Student: What is the starting design, and how does it sit on its target?

The target is the bacterial transcription antitermination factor NusB: MTTDSAVKQTKSPKAKAIAARLSAVQAVYQMHMNEQKAQSAIEEYLSLRAGMDVDGEVFIEPNGALFQNIVEGVGEKHEDLQQTIISLLGTKEGRKKPVEPLLNAILLCGAYELLFNDKTDNPIIINDYIEISKGFYEGREKDMVNAILDNLSKTMA

The binder is an 87-residue minibinder: SKKEKRINLAVHKVKNKDLDLFNVSVVLRLLKYVSDDAKDEFISKLDEKDRKRLKEGLEKYIKEMKKKDPNSEVYAVAKEMLEKLEQ

The predicted pose of the binder on its target:
């Protein structure tokens, strides 16, 4: 039924942040699938969001600054982030096997924030991306997200 | 700050990984985003054994990447770090 329409006008910074992270994951996935630049994906997302309000559906409004920062940062630093993620997979065989694109988008966004977001504590970042992965996957993917991002965070300490 | 944490990650990679072309590349990519002073701090955190290992890894990386991608930022960082280690 219309479950998300019951969540209206929330002022929760946590809810807005996780919505921004979810939106960033979707934008980064789109950039890969469509071979788009970050700016194009951001513009398309913002246009689509405006249409949602006209359709009368209510959603948790994302933290726009956080969304834009993540998408732009992942776009700018993509290869460096990708190589860091590969190094955390732990084996030469892992280095050669592609990660499923949506899961990779989650890891790219998470790694970006852990390496460059000075405003949010690492445990919050990790928890949010684990929760996002649960929204897309029912299996082991959340454990992989946890393992990779936790390893990165601990190694940085 | 995340800058100090990126240095710590780079140090950890040098101390705990074989410095093949891939792992050298990861170290260099972490160092792309830090200041010249922070690169000196990174070197100061390595003992003599690790500095030698890093120097040898950088020499191999530069030799291989001179042909493949000599205009990349990572290659430039590699040359910069080798020069610092030779001081």
């Amino acid at each position: 039924m219309t479950t998300d329409s019951a969540v209206k006008q929330t002022k929760s910074p946590k809810a807005k942040a996780i919505a921004a992270r979810l939106s960033a994951v979707q934008a980064v996935y789109q950039m890969h699938m469509n071979e788009q630049k970050a700016q194009s994906a951001i513009e398309e997302y913002l246009s689509l969001r405006a249409g949602m309000d006209v359709d009368g559906e209510v959603f948790i409004e994302p933290n726009g600054a956080l969304f834009q920062n993540i998408v732009e940062g992942v776009g700018e630093k993509h290869e460096d982030l990708q190589q860091t993620i590969i190094s955390l997979l732990g084996t030469k065989e892992g280095r050669k096997k592609p990660v499923e694109p949506l899961l990779n988008a989650i890891l790219l966004c998470g790694a970006y924030e852990l390496l460059f977001n000075d405003k949010t504590d690492n445990p919050i970042i990790i928890n949010d991306y684990i929760e996002i992965s649960k929204g897309f996957y029912e299996g082991r993917e959340k454990d992989m997200v946890n393992a990779i991002l936790d390893n990165l965070s601990k190694t940085m300490a | 700050s995340k800058k100090e944490k990126r240095i710590n990650l780079a140090v950890h990679k040098v101390k705990n990984k074989d410095l093949d072309l891939f792992n050298v590349s990861v170290v260099l990519r972490l160092l792309k985003y830090v200041s010249d002073d922070a690169k000196d701090e990174f070197i100061s955190k390595l003992d003599e054994k690790d500095r030698k290992r890093l120097k040898e890894g950088l020499e191999k990386y530069i030799k291989e990447m001179k042909k493949k991608d000599p205009n990349s930022e990572v290659y430039a960082v590699a040359k910069e770090m080798l020069e610092k280690l030779e001081q």

Tutor: Its first helix runs from the target's Glu113–Asp118 stretch to Thr155 and Met156. Its second lies along the target helix bearing Asp80, Gln83 and Ser87. Every structure and outcome here is computed, with no experiment behind it. Each mutant alters the working design, meaning the best binder so far.

Student: Is the mutant with lysine 2 to arginine and lysine 32 to arginine predicted to bind more strongly?

Tutor: No, far more weakly, with no reliable pose. Lys2, in the first helix, hydrogen-bonds to the target's Asn122 and the backbone of Glu113, Leu114 and Asn117. Lys32, in the second, forms a salt bridge with the target's Asp80. Both charges survive, so shape may be the trouble.

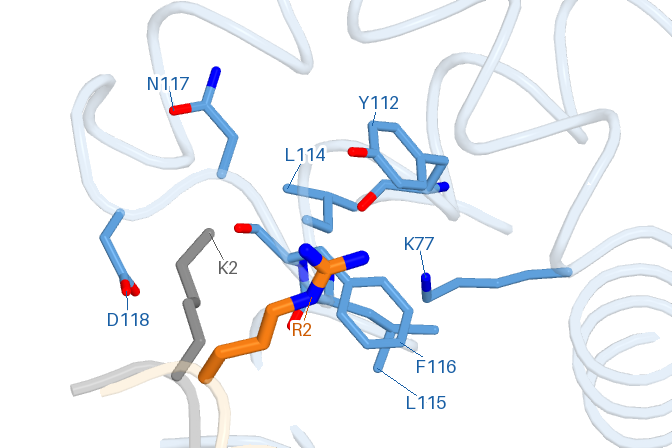
Lysine 2 to arginine, overlaid on the earlier pose near target Leu114–Asp118, with the old side chain gray, the new orange and target residues blue. The close-ups each come from a single predicted structure, whose polar contacts are dashed; a bond that most other predictions lack is treated as absent in the text.

Student: Do leucine 9 to histidine and lysine 32 to histidine make a better binder?

Tutor: No, a far poorer one is predicted, and its placement is uncertain. Leu9, in the first helix, packs against the target's Thr155 and Met156. Histidine is more polar than leucine and usually uncharged, so it could weaken both that packing and Lys32's salt bridge.

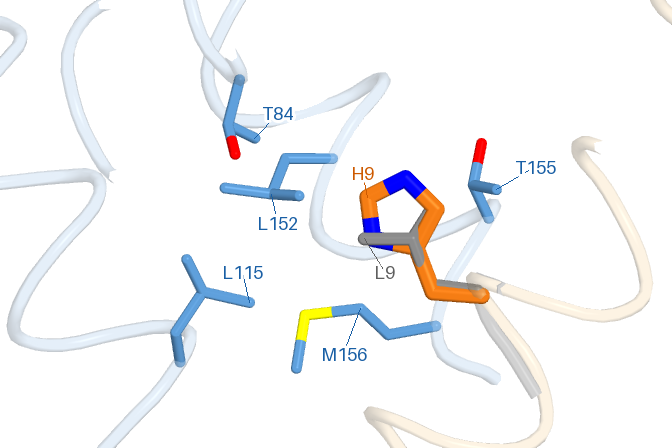
Leucine 9 to histidine, overlaid near target Leu152, Thr155 and Met156.

Student: Tell me if phenylalanine 22 to aspartate with tyrosine 33 to arginine compromises binding.

Tutor: Yes, severely in the prediction, which finds no convincing fit. In the second helix, Phe22 rests on the target's Ile86, Ser87 and Arg95, while Tyr33 lies against its Lys77 and Phe116 and hydrogen-bonds to Asp80. Losing either ring could be costly.

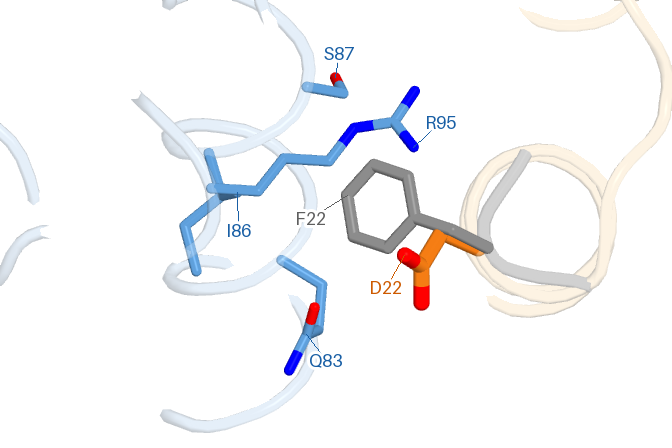
Phenylalanine 22 to aspartate, overlaid near target Ile86, Ser87 and Arg95.

Student: With lysine 2 to glutamine and aspartate 20 to phenylalanine, does the binder retain less affinity?

Tutor: Yes, far less is predicted, with no dependable pose. Glutamine lacks the charged amine that Lys2 offers to backbone oxygens, and phenylalanine cannot keep the salt bridge between Asp20, in a binder loop, and the target's Arg95. Either might be responsible.

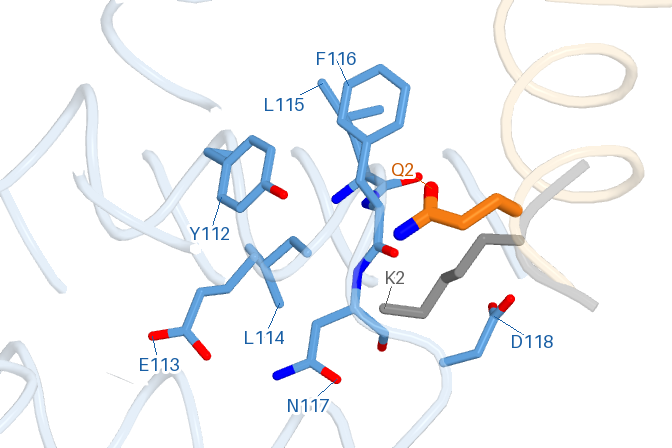
Lysine 2 to glutamine, overlaid near target Glu113–Asp118.

Student: Suppose we swap lysine 5 to glutamine and lysine 52 to glutamate. Is that an upgrade?

Tutor: Yes, a predicted upgrade, and it becomes the working design. Gln5, in the first helix, packs on the target's Met156 just as Lys5 does. Position 52, in the fourth helix, makes no lasting target contact either way. These contacts don't explain the gain, and neither substitution can be credited alone.

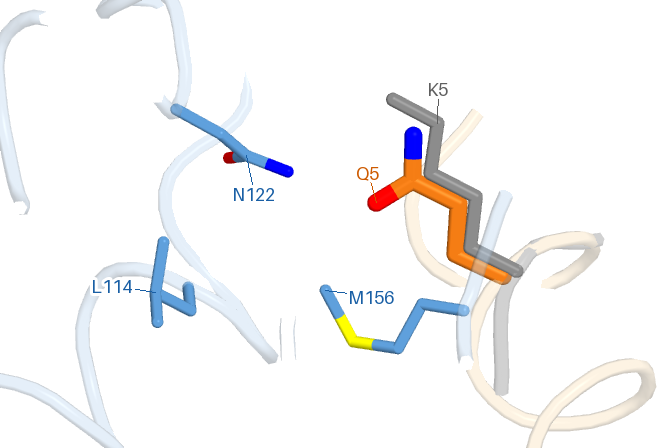
Lysine 5 to glutamine, near target Leu114, Asn122 and Met156.

Student: Would asparagine 8 to glutamate with aspartate 20 to serine bind more strongly?

Tutor: No, it appears far weaker, and the model cannot place it confidently. Asn8, in the first helix, touches the target's Met156 and hydrogen-bonds to its backbone. Glutamate is longer and lacks an amide donor, while serine gives up the charge pairing with the target's Arg95.

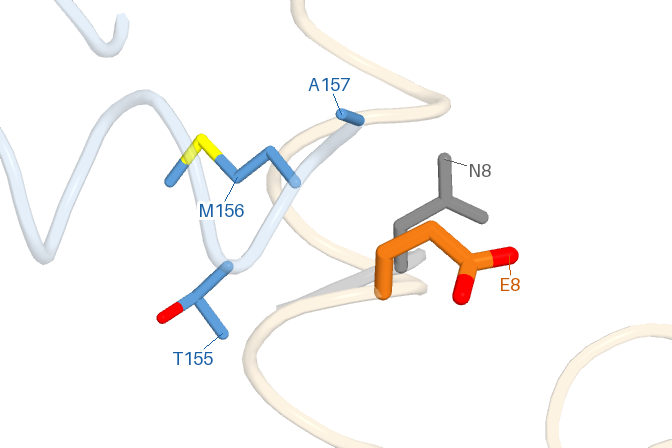
Asparagine 8 to glutamate, beside target Thr155, Met156 and Ala157.

Student: Is histidine 12 to lysine, by itself, better than the working design?

Tutor: No, it is predicted to be poorer, with an uncertain pose. His12, in the first helix, packs against the target's Thr155. A flexible lysine may replace that ring contact poorly in this setting.

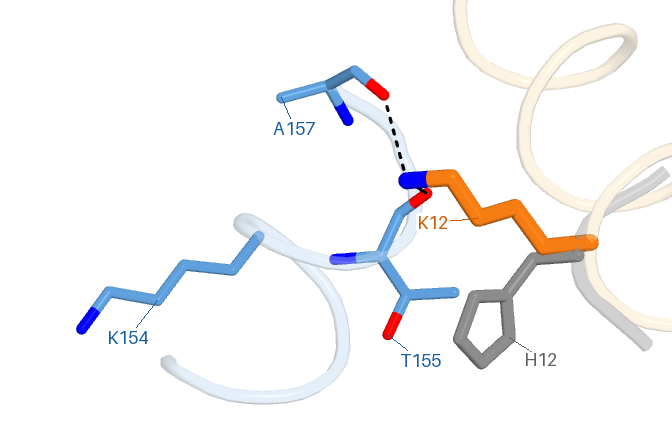
Histidine 12 to lysine, beside target Lys154, Thr155 and Ala157.

Student: Does lysine 2 to arginine alone compromise binding?

Tutor: Yes, predicted binding falls sharply and no trustworthy pose remains. This isolates position 2, where positive charge is evidently not enough. I infer that lysine's compact amine fits among the backbone oxygens of the target's Leu114 and Asn117 better than arginine's broad, flat tip.

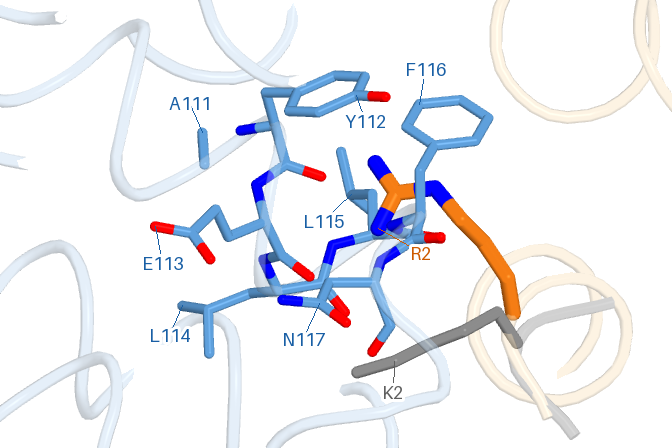
Lysine 2 to arginine, overlaid near target Glu113–Asn117.

Student: Do asparagine 8 to lysine and tyrosine 33 to valine leave less affinity?

Tutor: Yes, much less is expected, and the docking is unresolved. Lysine replaces the short amide beside the target's Met156. Valine has no hydroxyl for the target's Asp80 and probably cannot span its Lys77 and Phe116. The two effects can't be separated.

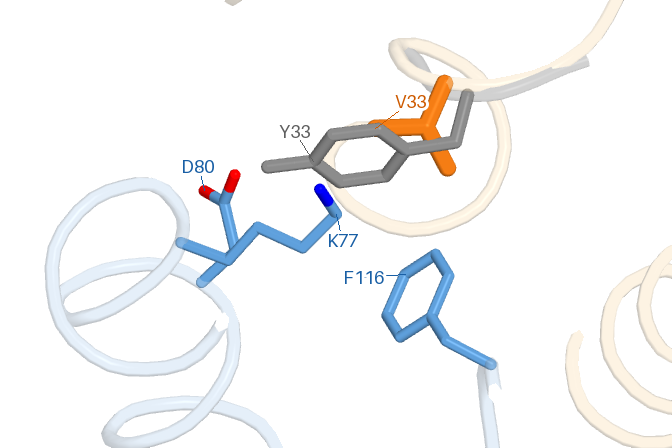
Tyrosine 33 to valine, overlaid near target Lys77, Asp80 and Phe116.

Student: Would glutamine 5 to tyrosine with lysine 32 to arginine be an upgrade?

Tutor: No, a large predicted downgrade, without a settled pose. A tyrosine ring may crowd the spot where Gln5 meets the target's Met156, or arginine may pair less neatly with its Asp80.

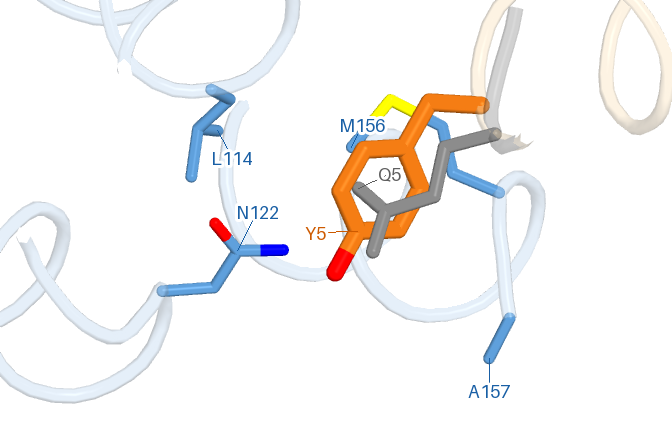
Glutamine 5 to tyrosine, overlaid near target Leu114, Asn122 and Met156.

Student: Is leucine 9 to arginine with tyrosine 33 to tryptophan predicted to bind more strongly?

Tutor: No, far more weakly, with no clear placement. Leu9 now packs on the target's Leu152, Thr155 and Met156, a largely nonpolar patch that probably disfavors charge. Tryptophan stays aromatic but is bulkier and lacks the hydroxyl that bonds to the target's Asp80.

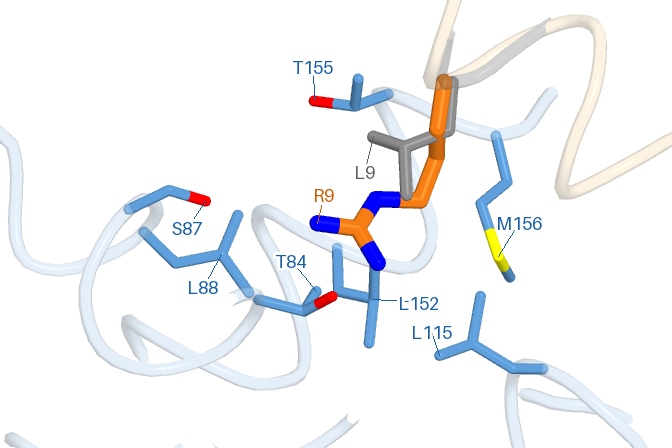
Leucine 9 to arginine, overlaid near target Leu152, Thr155 and Met156.

Student: Do lysine 2 to valine and leucine 9 to glutamate give a better binder?

Tutor: No, a much poorer one in the model, which again offers no firm pose. Valine cannot make Lys2's side-chain hydrogen bonds, and glutamate would bring charge to the patch Leu9 covers. Either could suffice.

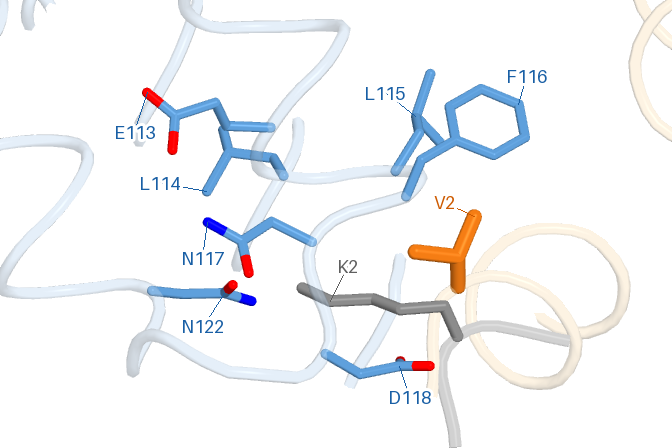
Lysine 2 to valine, overlaid near target Glu113–Asp118 and Asn122.

Student: Tell me if phenylalanine 22 to histidine compromises binding.

Tutor: It doesn't; predicted binding strengthens greatly, and this becomes the working design. His22 keeps the packing on the target's Ile86 and Ser87, leaves Arg95, and hydrogen-bonds to both the side chain and backbone of Gln83. The binder's Val26 shifts from target Ser87 to Thr84. The likely advantage is a compact ring that can pack while also making polar contacts.

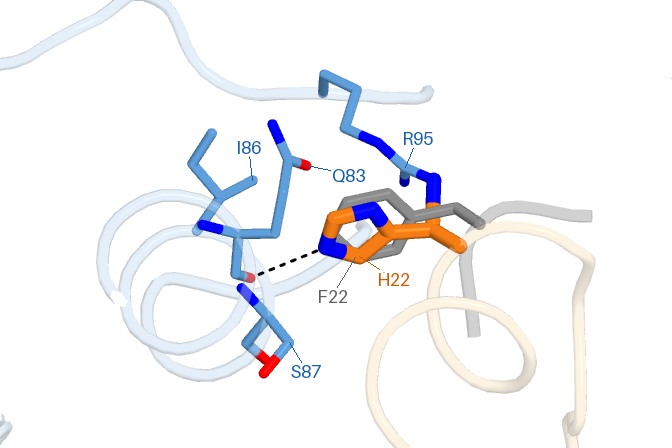
Phenylalanine 22 to histidine, among target Gln83, Ile86, Ser87 and Arg95.

Student: With lysine 2 to valine and arginine 29 to glutamine, is less affinity retained?

Tutor: Yes, far less by prediction, and the pose is in doubt. Valine again removes Lys2's amine. Arg29, in the second helix, packs on the target's Gln83 and forms a salt bridge with Asp80, which neutral glutamine cannot reproduce.

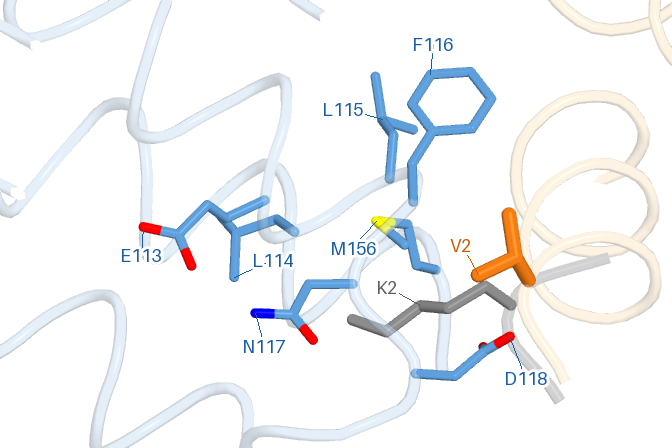
Lysine 2 to valine, overlaid near target Glu113–Asp118.

Student: Suppose we try asparagine 8 to glutamine and histidine 22 to tryptophan. Is that an upgrade?

Tutor: No, a steep computed downgrade, with no credible fit. Glutamine's extra length may misplace the amide that bonds to the target's Met156 backbone, and tryptophan may be too large to copy His22's bonds to its Gln83.

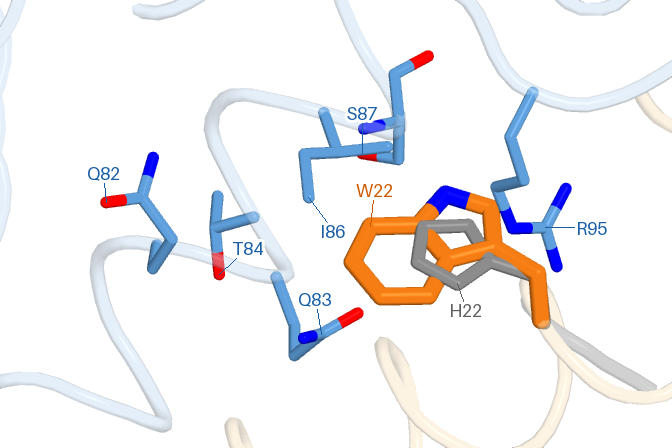
Histidine 22 to tryptophan, overlaid near target Gln83, Ile86 and Ser87.

Student: Is asparagine 8 to aspartate with histidine 12 to lysine predicted to bind more strongly?

Tutor: Yes, it appears stronger, and both are kept. The positions trade partners: Asp8 packs on the target's Thr155, giving up the Met156 backbone bond, while Lys12 moves from Thr155 to Met156. Lys2's backbone bonding shifts from target Leu114 to Glu113, Asn117 and Thr120. Gln5 leaves the target's Met156, and Leu9 its Leu152.

Lys12 fares worse alone, so context seems to matter. Asp8, a helical turn away, might steady it, but His22 is also present now, so the cause is uncertain.

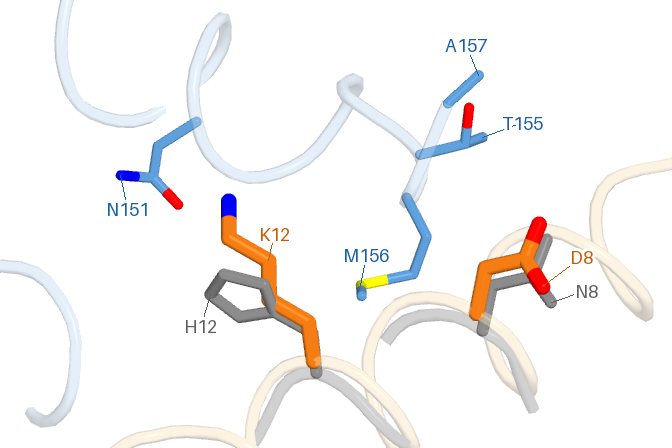
Asparagine 8 to aspartate and histidine 12 to lysine, near target Thr155 and Met156.

Student: Which design is best overall?

Tutor: That last mutant, carrying Gln5, Asp8, Lys12, His22 and Glu52. It has a confidently modelled interface and is predicted to bind far better than the start: SKKEQRIDLAVKKVKNKDLDLHNVSVVLRLLKYVSDDAKDEFISKLDEKDRERLKEGLEKYIKEMKKKDPNSEVYAVAKEMLEKLEQ

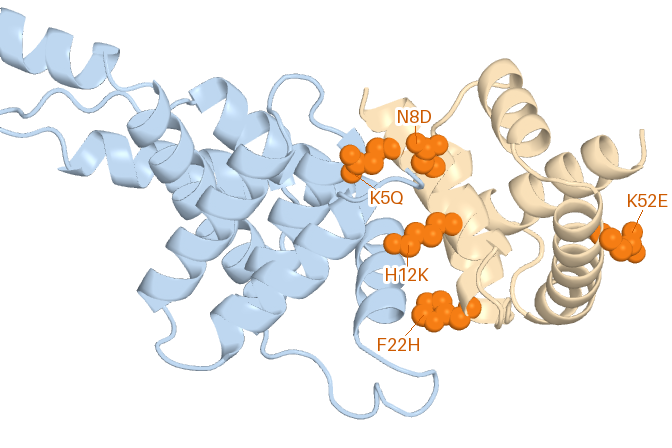
The whole final complex, with the target pale blue, the binder pale orange and side chains differing from the start as orange spheres.

Student: What does this target want from a binder?

Tutor: In the first helix, the predictions favor lysine at position 2, donating hydrogen bonds to the target's backbone around Asn117. In the final model, Gln5 adds bonds to the target's Asn122 and the backbone of Leu114 and Leu152. Arg6 and Lys13, never varied, bond to its Leu115 backbone and Ser87. Asp8 and Lys12, favored as a pair, join Val11 and Lys15 in covering the target's Thr155 and Met156.

In the second helix, they favor a compact, polar ring at 22, namely histidine against the target's Gln83. The target's Asp80 is met by positive Arg29 and Lys32 and by Tyr33, whose ring also packs on its Phe116.

The clearest thing to avoid is replacing Lys2, even with arginine. The predictions also discourage polar residues at 9, aspartate or tryptophan at 22, and changes at 20, 29, 32 or 33, though those warnings come only from paired substitutions.